Designing a nanobody against a deazaflavin-dependent oxidoreductase

The surface this nanobody covers is a patch of helices and loops on a nitroreductase family deazaflavin-dependent oxidoreductase from the Terrabacteria group. All structures and binding outcomes here are computed predictions, with no experiment behind them.

Target sequence: MPARTVMRMISGTHELWYRLSGGRIGGRLGHLPILLLTTTGRRSGRRLTTPLVYLPDGENLVIIASNGGSDRHPEWWLNLRSQPAAEVQIGPDTRAVVAHKAEGDERERLWRAVVELYHGYDEYRRMTSREIPVVVLTPKN

Starting nanobody: QVQLQESGGGLVQAGGSLRLSCAVSGIAVDIADGYWYRQAPGKQRELVAIILFFDGPAYADSAKGRFTISRDNTKNTVYLQMDNLKPEDTAVYYCNARIGRDSYWGQGTQVTVSS

Modelled complex:
Amino acid sequence: MPARTVMRMISGTHELWYRLSGGRIGGRLGHLPILLLTTTGRRSGRRLTTPLVYLPDGENLVIIASNGGSDRHPEWWLNLRSQPAAEVQIGPDTRAVVAHKAEGDERERLWRAVVELYHGYDEYRRMTSREIPVVVLTPKN
Amino acid sequence: QVQLQESGGGLVQAGGSLRLSCAVSGIAVDIADGYWYRQAPGKQRELVAIILFFDGPAYADSAKGRFTISRDNTKNTVYLQMDNLKPEDTAVYYCNARIGRDSYWGQGTQVTVSS
């Protein structure tokens, strides 16, 4: 499937094709790997599923709460701050995870690794007044 | 072959507006990061606005509240809407598109803002 066709899918449509294909459709964006993160809405209790670029870090998964450089945090991060237990799908596999915000040396190490994967995030950091959260998803055993 | 062609520059009075277009061929803008840079005479090129393909826009402090970057995937074009223009916005504006480690530049379009 051409990358352009994959990128034109609406968020809900992207989730559907990702789920149905076991991640073969919508599981990558160019060279960047994509997971589906499902969080619990902090106000509604409803599930919110968001496709996100991620970096593997051992058993953990790293995602960035950039929200397009906005001074506002993305809804999925606000949801995770309220309820850090979440679900991810990577390819065909779905698993439970627990989120934490990386701080200090962990954040700096992970930020450099994310920038190596996706250079545009370094420019984002310079262009927003808020600290962009680096979020670590740890498998829930 | 990837080509980027800027248009929409010109002479405008302070307080006015211009819309810059960056027509892209050879790659799809819906999988590329879009950037607008500018370079005033005697100054270094500076980043003005970004739109990441998986994330929304971000702006330099000098552009916030006045400029809006966007893309139209149907027309394969990245835009920079510039409002409330000031003489210090006078520069050559460059479109840049990136996919992974590949980076492509247009030739630039002159924007001149008179007092």

Residues are numbered sequentially along each chain, not by an antibody scheme. The nanobody starts out making most of its contacts through CDR2. Each step mutates the baseline, meaning the best nanobody so far.

1. Is G34L+F53Y+F54L a gain, a loss or neutral for binding? G34 in CDR1 has no lasting contact, while in CDR2, F53 lies against target L29, L32 and Y118, and F54 against target L29, I34, L52 and V53. The prediction is a gain, and the variant becomes the baseline. Y53 keeps target L29 and hydrogen-bonds to H14, L54 meets target I34, P51 and L52, and L34 still has no steady partner. The backbone of binder L52 also gains a bond to target Y124. Tyrosine's added hydroxyl may help, though no mutation is tested alone.

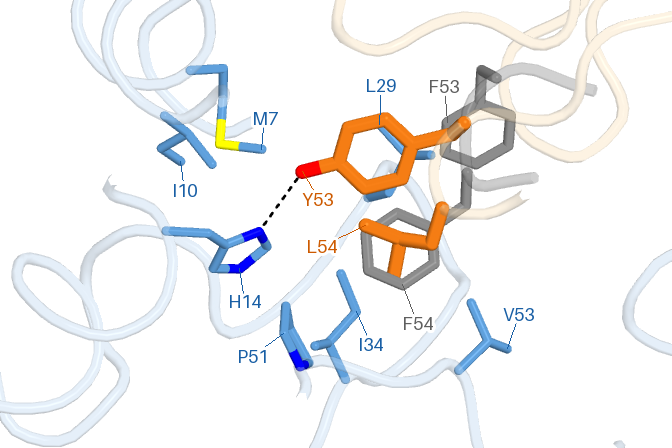
F54L and F53Y near target H14, L29, I34 and P51, with old side chains gray, new ones orange and target residues blue. Each close-up shows one of several predicted models, with close polar atoms joined by dashes; the discussion ignores those that don't recur across predictions.

2. If L52S goes into the binder, is the complex more or less stable? This CDR2 leucine nestles among target Y118, G120, Y121 and Y124. The complex is predicted to be far less stable, so leucine stays. No reliable pose emerges, probably because small, polar serine cannot fill the aromatic hollow that leucine occupies.

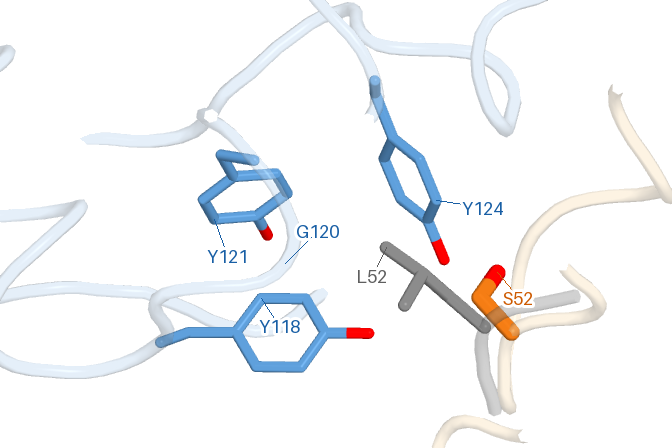
L52S with target Y118, G120, Y121 and Y124.

3. Is binding tighter or looser after D30A? In the baseline, this CDR1 aspartate rests against target R8. Predicted binding is tighter, and the mutation is kept. A30 touches target S11, binder L54 trades target L52 for H14, and binder P57 forms a backbone-to-backbone hydrogen bond with target G69. Aspartate beside arginine would normally seem favorable, but a smaller, uncharged residue may let the loops settle better.

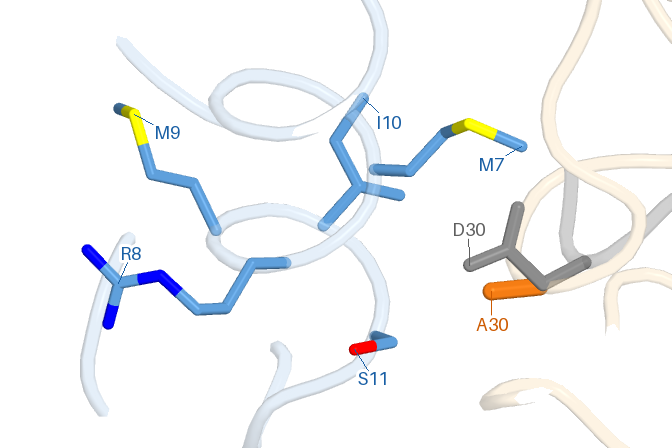
D30A beside target residues M7 through S11.

4. What does Y35S+L54E+A58L do to complex formation? Y35 in CDR1 grazes target G120. In CDR2, L54 contacts target H14, I34 and P51, and A58 sits against target Y124 and M127. Complex formation is predicted to be strongly disfavored, and the baseline stands. The variant cannot be placed with confidence. A charge in largely nonpolar surroundings at position 54 and crowding at 58 are both plausible causes.

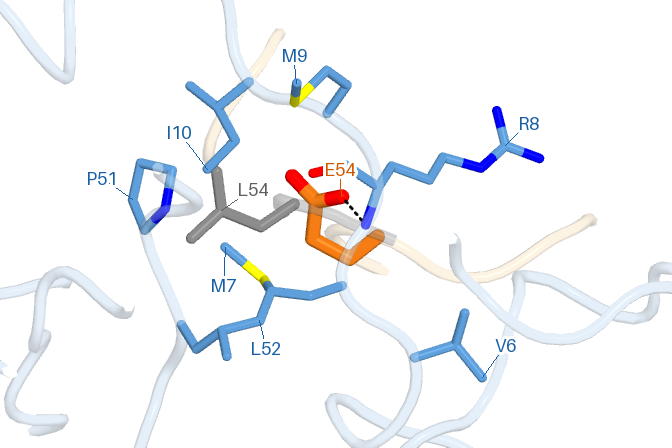
L54E with target M7, I10, P51 and L52.

5. Does A28T+A30D+Y53F improve complementarity with the target? In CDR1, A28 touches target M7 and A30 touches target S11, while Y53 bonds to target H14 and leans on L29. No, predicted binding is much worse, and all three are dropped. T28 has no steady contact, D30 only brushes target R8 and M9, and F53 keeps target L29 but loses H14, as does binder L54. Undoing the helpful D30A and removing the tyrosine hydroxyl probably both cost something.

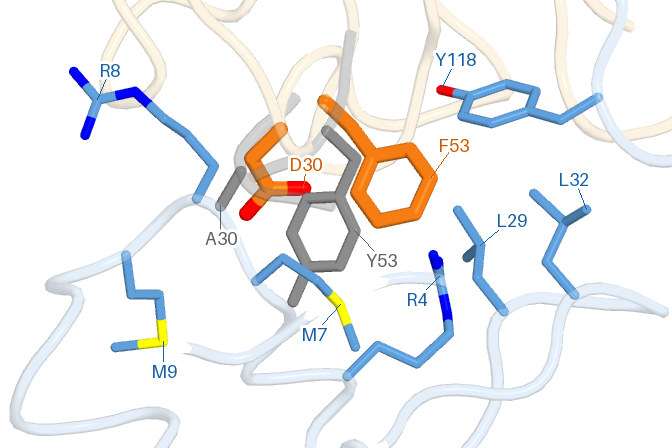
Y53F and A30D with target R8, M9, L29 and Y118.

6. Is D33E+I50N+A58R an improvement or a regression in binding? D33 in CDR1 hydrogen-bonds to target Y118, I50 in CDR2 covers target E123, Y124 and M127, and A58 shares the last two. It is a large predicted regression and is set aside. With no dependable pose, the cause is uncertain: glutamate may overreach the bond, asparagine gives up nonpolar surface, and arginine may not fit.

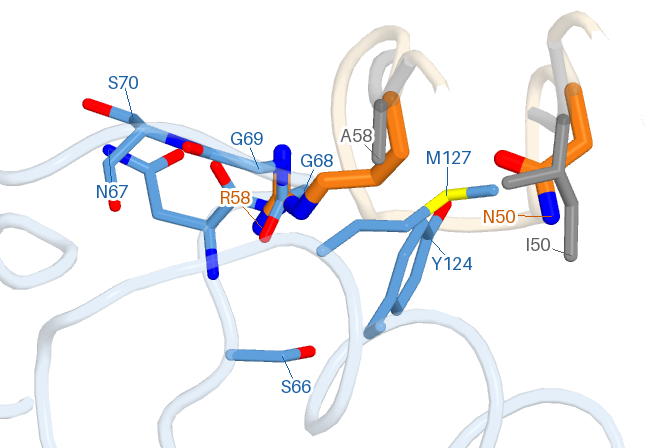
A58R and I50N laid onto the earlier design's pose, near target G68, Y124 and M127.

7. Does I31Y+D55W+P57Q count as a gain, a loss or neutral? I31 in CDR1 touches target L29. In CDR2, D55 hydrogen-bonds to target S66 and the G68 backbone and touches Y124, while P57 makes its backbone bond to target G69. The computed result is a heavy loss, leaving the baseline unchanged. No convincing pose is found. Bulky tryptophan is unlikely to reproduce aspartate's bonds, and losing proline may loosen the loop, but the three effects cannot be separated.

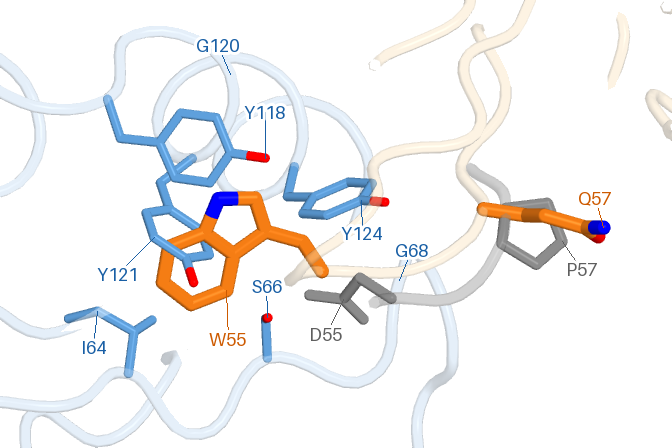
D55W and P57Q laid onto the earlier design's pose, near target S66, G68 and Y124.

8. With A58I alone, is the complex more or less stable? The alanine lies against Y124 and M127 on a target helix. The modelled complex is far less stable, so alanine remains. The variant has no trustworthy pose, which suggests that this spot has room for a methyl group but not a branched side chain. Such crowding could also contribute in steps 4 and 6.

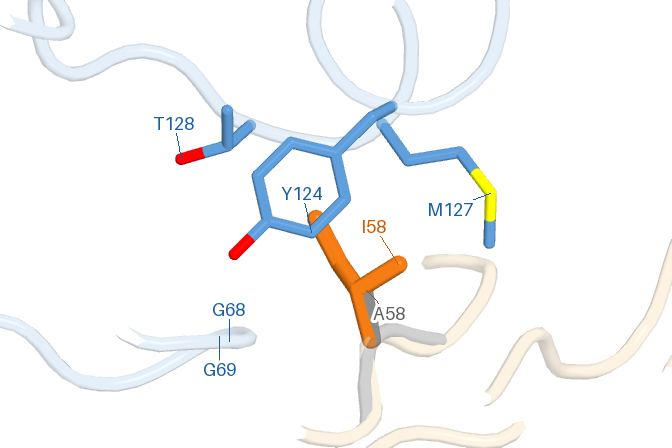
A58I with target G68, G69, Y124 and M127.

9. Tighter or looser binding after A30G+I50V+G56L? A30 touches target S11, I50 covers target E123, Y124 and M127, and G56 in CDR2 offers only a backbone bond to target Y124. Binding is expected to be tighter, and all three are carried forward. L56 keeps that bond and reaches target A3, R4, M7 and N67. G30 just skims target I10, and V50 retains only target Y124. Binder Y53 and L54 both gain target I10, with L54 adding S11. The leucine's new contacts look like the main benefit, although they are not isolated.

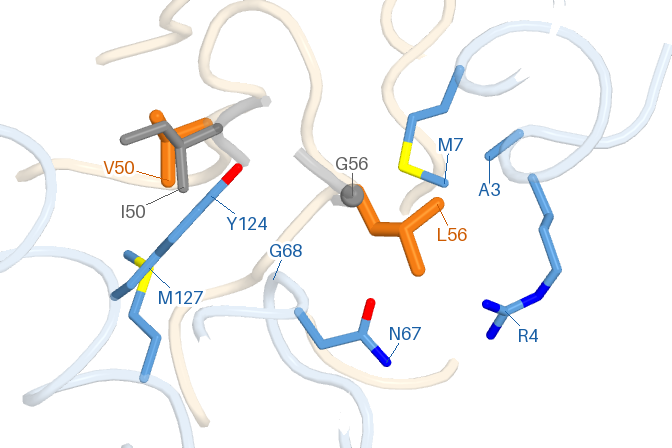
G56L and I50V with target A3, R4, M7, N67 and Y124.

10. How does L52V+Y53P+Y59H, all in CDR2, affect complex formation? L52 fills the hollow of target Y118, G120, Y121 and Y124, Y53 meets target I10 and L29 and bonds to H14, and Y59 lightly contacts target M127. Complex formation is predicted to be strongly disfavored, and the mutations are discarded. No credible pose results. Valine may be too short for the hollow, while proline removes the aromatic ring and constrains the backbone.

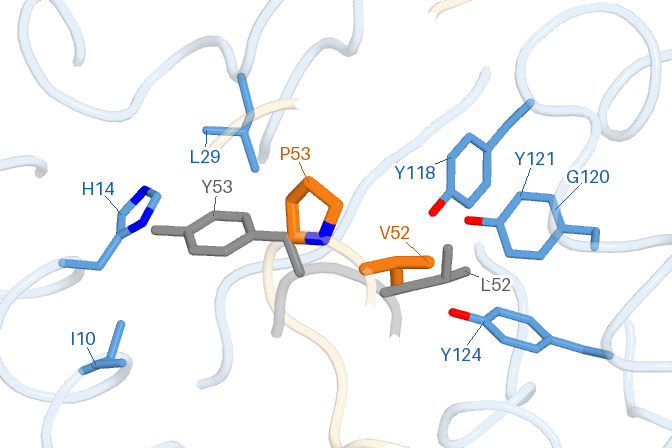
L52V and Y53P with target H14, L29, Y118 and Y124.

11. Does I31P+V50L+R101I improve the fit at the interface? I31 now only grazes target L29, V50 touches target Y124, and R101 in CDR3 hydrogen-bonds to target H31. Yes, predicted binding improves, giving a new baseline. L50 spans target E123, Y124 and M127, P31 still grazes target L29, and I101 rests on target H31 without the bond. Binder R71 and I99 lose target I10 and L29, respectively. Fuller coverage of the helix by leucine may outweigh those losses, though the other mutations could contribute.

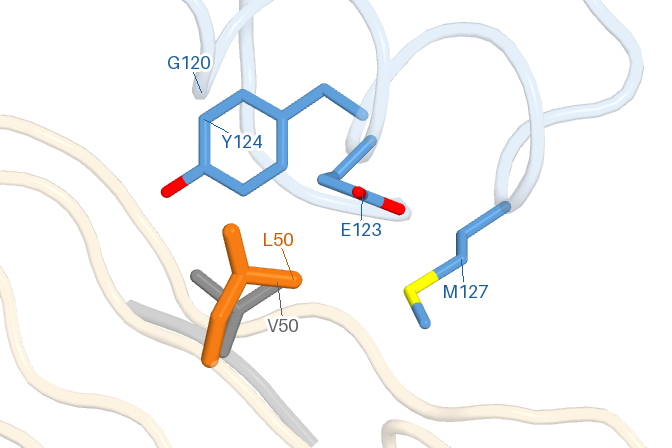
V50L with target G120, E123, Y124 and M127.

12. Is L50I+Y53F+L56G an improvement or a regression over the baseline? L50 covers target E123, Y124 and M127, Y53 engages target I10, H14 and L29, and L56 reaches target A3, R4, M7 and N67. It is a large regression in predicted binding and is not kept. The pose shifts: I50 loses target E123, F53 holds target L29 and makes a backbone bond to Y118, and G56 retains just its backbone bond. Weaker contact with the target's N-terminal helix is a likely cause.

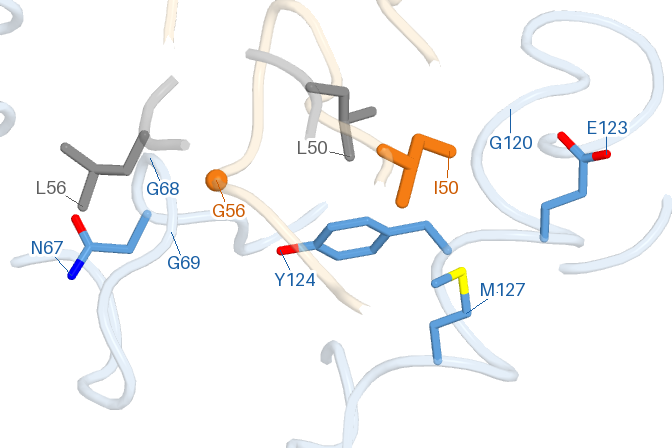
L56G and L50I with target N67, E123, Y124 and M127.

13. Gain, loss or neutral for I51V+L52M+L56Y? I51 in CDR2 brushes target Y124, L52 sits among target Y118, G120, Y121 and Y124, and L56 meets target A3, R4, M7 and N67. A loss is predicted, so the baseline holds. V51 and Y56 keep the same partners, but M52 loses target Y118. Binder D33 also loses its bond to Y118, while binder Y35 gains one to the target G120 backbone. Letting go of Y118 may explain the decline.

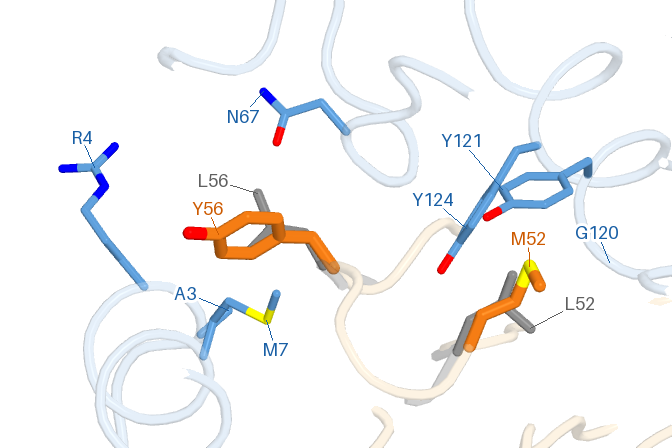
L56Y and L52M with target R4, M7, Y121 and Y124.

14. Would I51V+A58K+I101R make the complex more or less stable? I51 has marginal contact with target Y124, A58 is tucked against target G68, Y124 and M127, and I101 lies on target H31. The prediction is a far less stable complex, and nothing is carried forward. No pose is reliable. Lysine is the main suspect, since every enlargement tried at position 58 fares badly, whereas V51 and R101 each occur in designs with a defined pose.

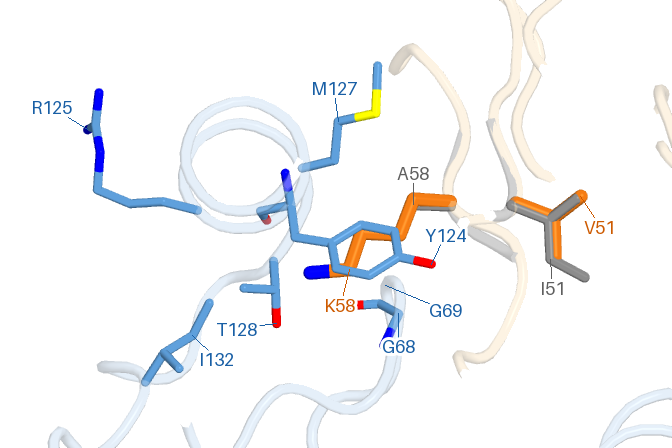
A58K and I51V laid onto the earlier design's pose, near target G68, Y124 and M127.

15. Is binding tighter or looser with D33G? The aspartate lies against target Y118 and hydrogen-bonds to it. Modelled binding is much looser, so aspartate stays. G33 hardly reaches Y118, and binder L54, A58 and I101 lose target I10, G68 and H31, respectively. The bond probably helps position the whole nanobody, though glycine's flexibility may matter too.

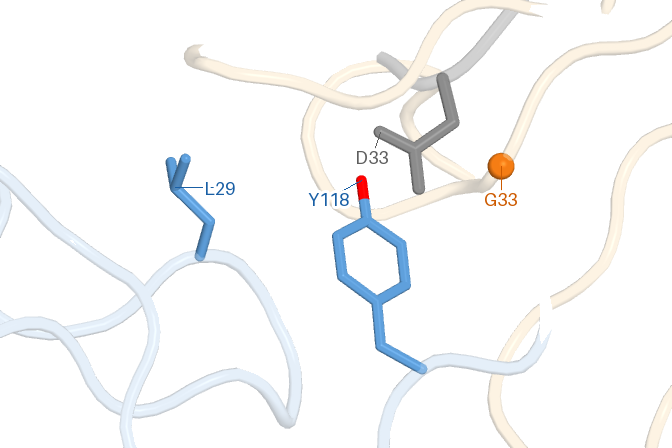
D33G with target L29 and Y118.

The best design overall comes from step 11 and differs from the start by D30G+I31P+G34L+I50L+F53Y+F54L+G56L+R101I. It is predicted to bind far better than the starting nanobody, with a confidently modelled interface.

Final nanobody: QVQLQESGGGLVQAGGSLRLSCAVSGIAVGPADLYWYRQAPGKQRELVALILYLDLPAYADSAKGRFTISRDNTKNTVYLQMDNLKPEDTAVYYCNARIGIDSYWGQGTQVTVSS

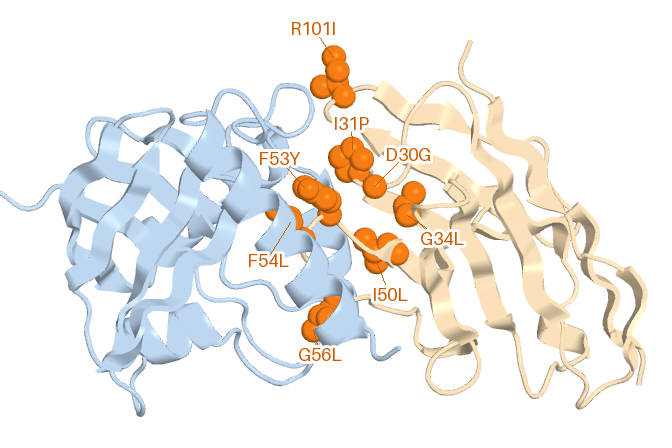
The whole final complex, with the target pale blue, the binder pale orange and side chains that differ from the start as orange spheres.

What does this target want from a binder? The predictions favor an interface carried by CDR2, with support from framework L47 and CDR3 I101. Single mutations give the clearest evidence: leucine at binder position 52 among the target's tyrosines, aspartate at 33 bonding to target Y118, alanine at 58, and a small, uncharged residue at 30.

Combined mutations suggest an aliphatic residue at binder position 50, tyrosine at 53 for target H14, leucines at 54 and 56 along the target's N-terminal helix, and aspartate at 55 for target S66 and G68. The predictions argue against enlarging position 58, putting a small polar residue at 52 or removing the side chain at 33, and, less directly, against a charge at 54 or losing the hydroxyl at 53.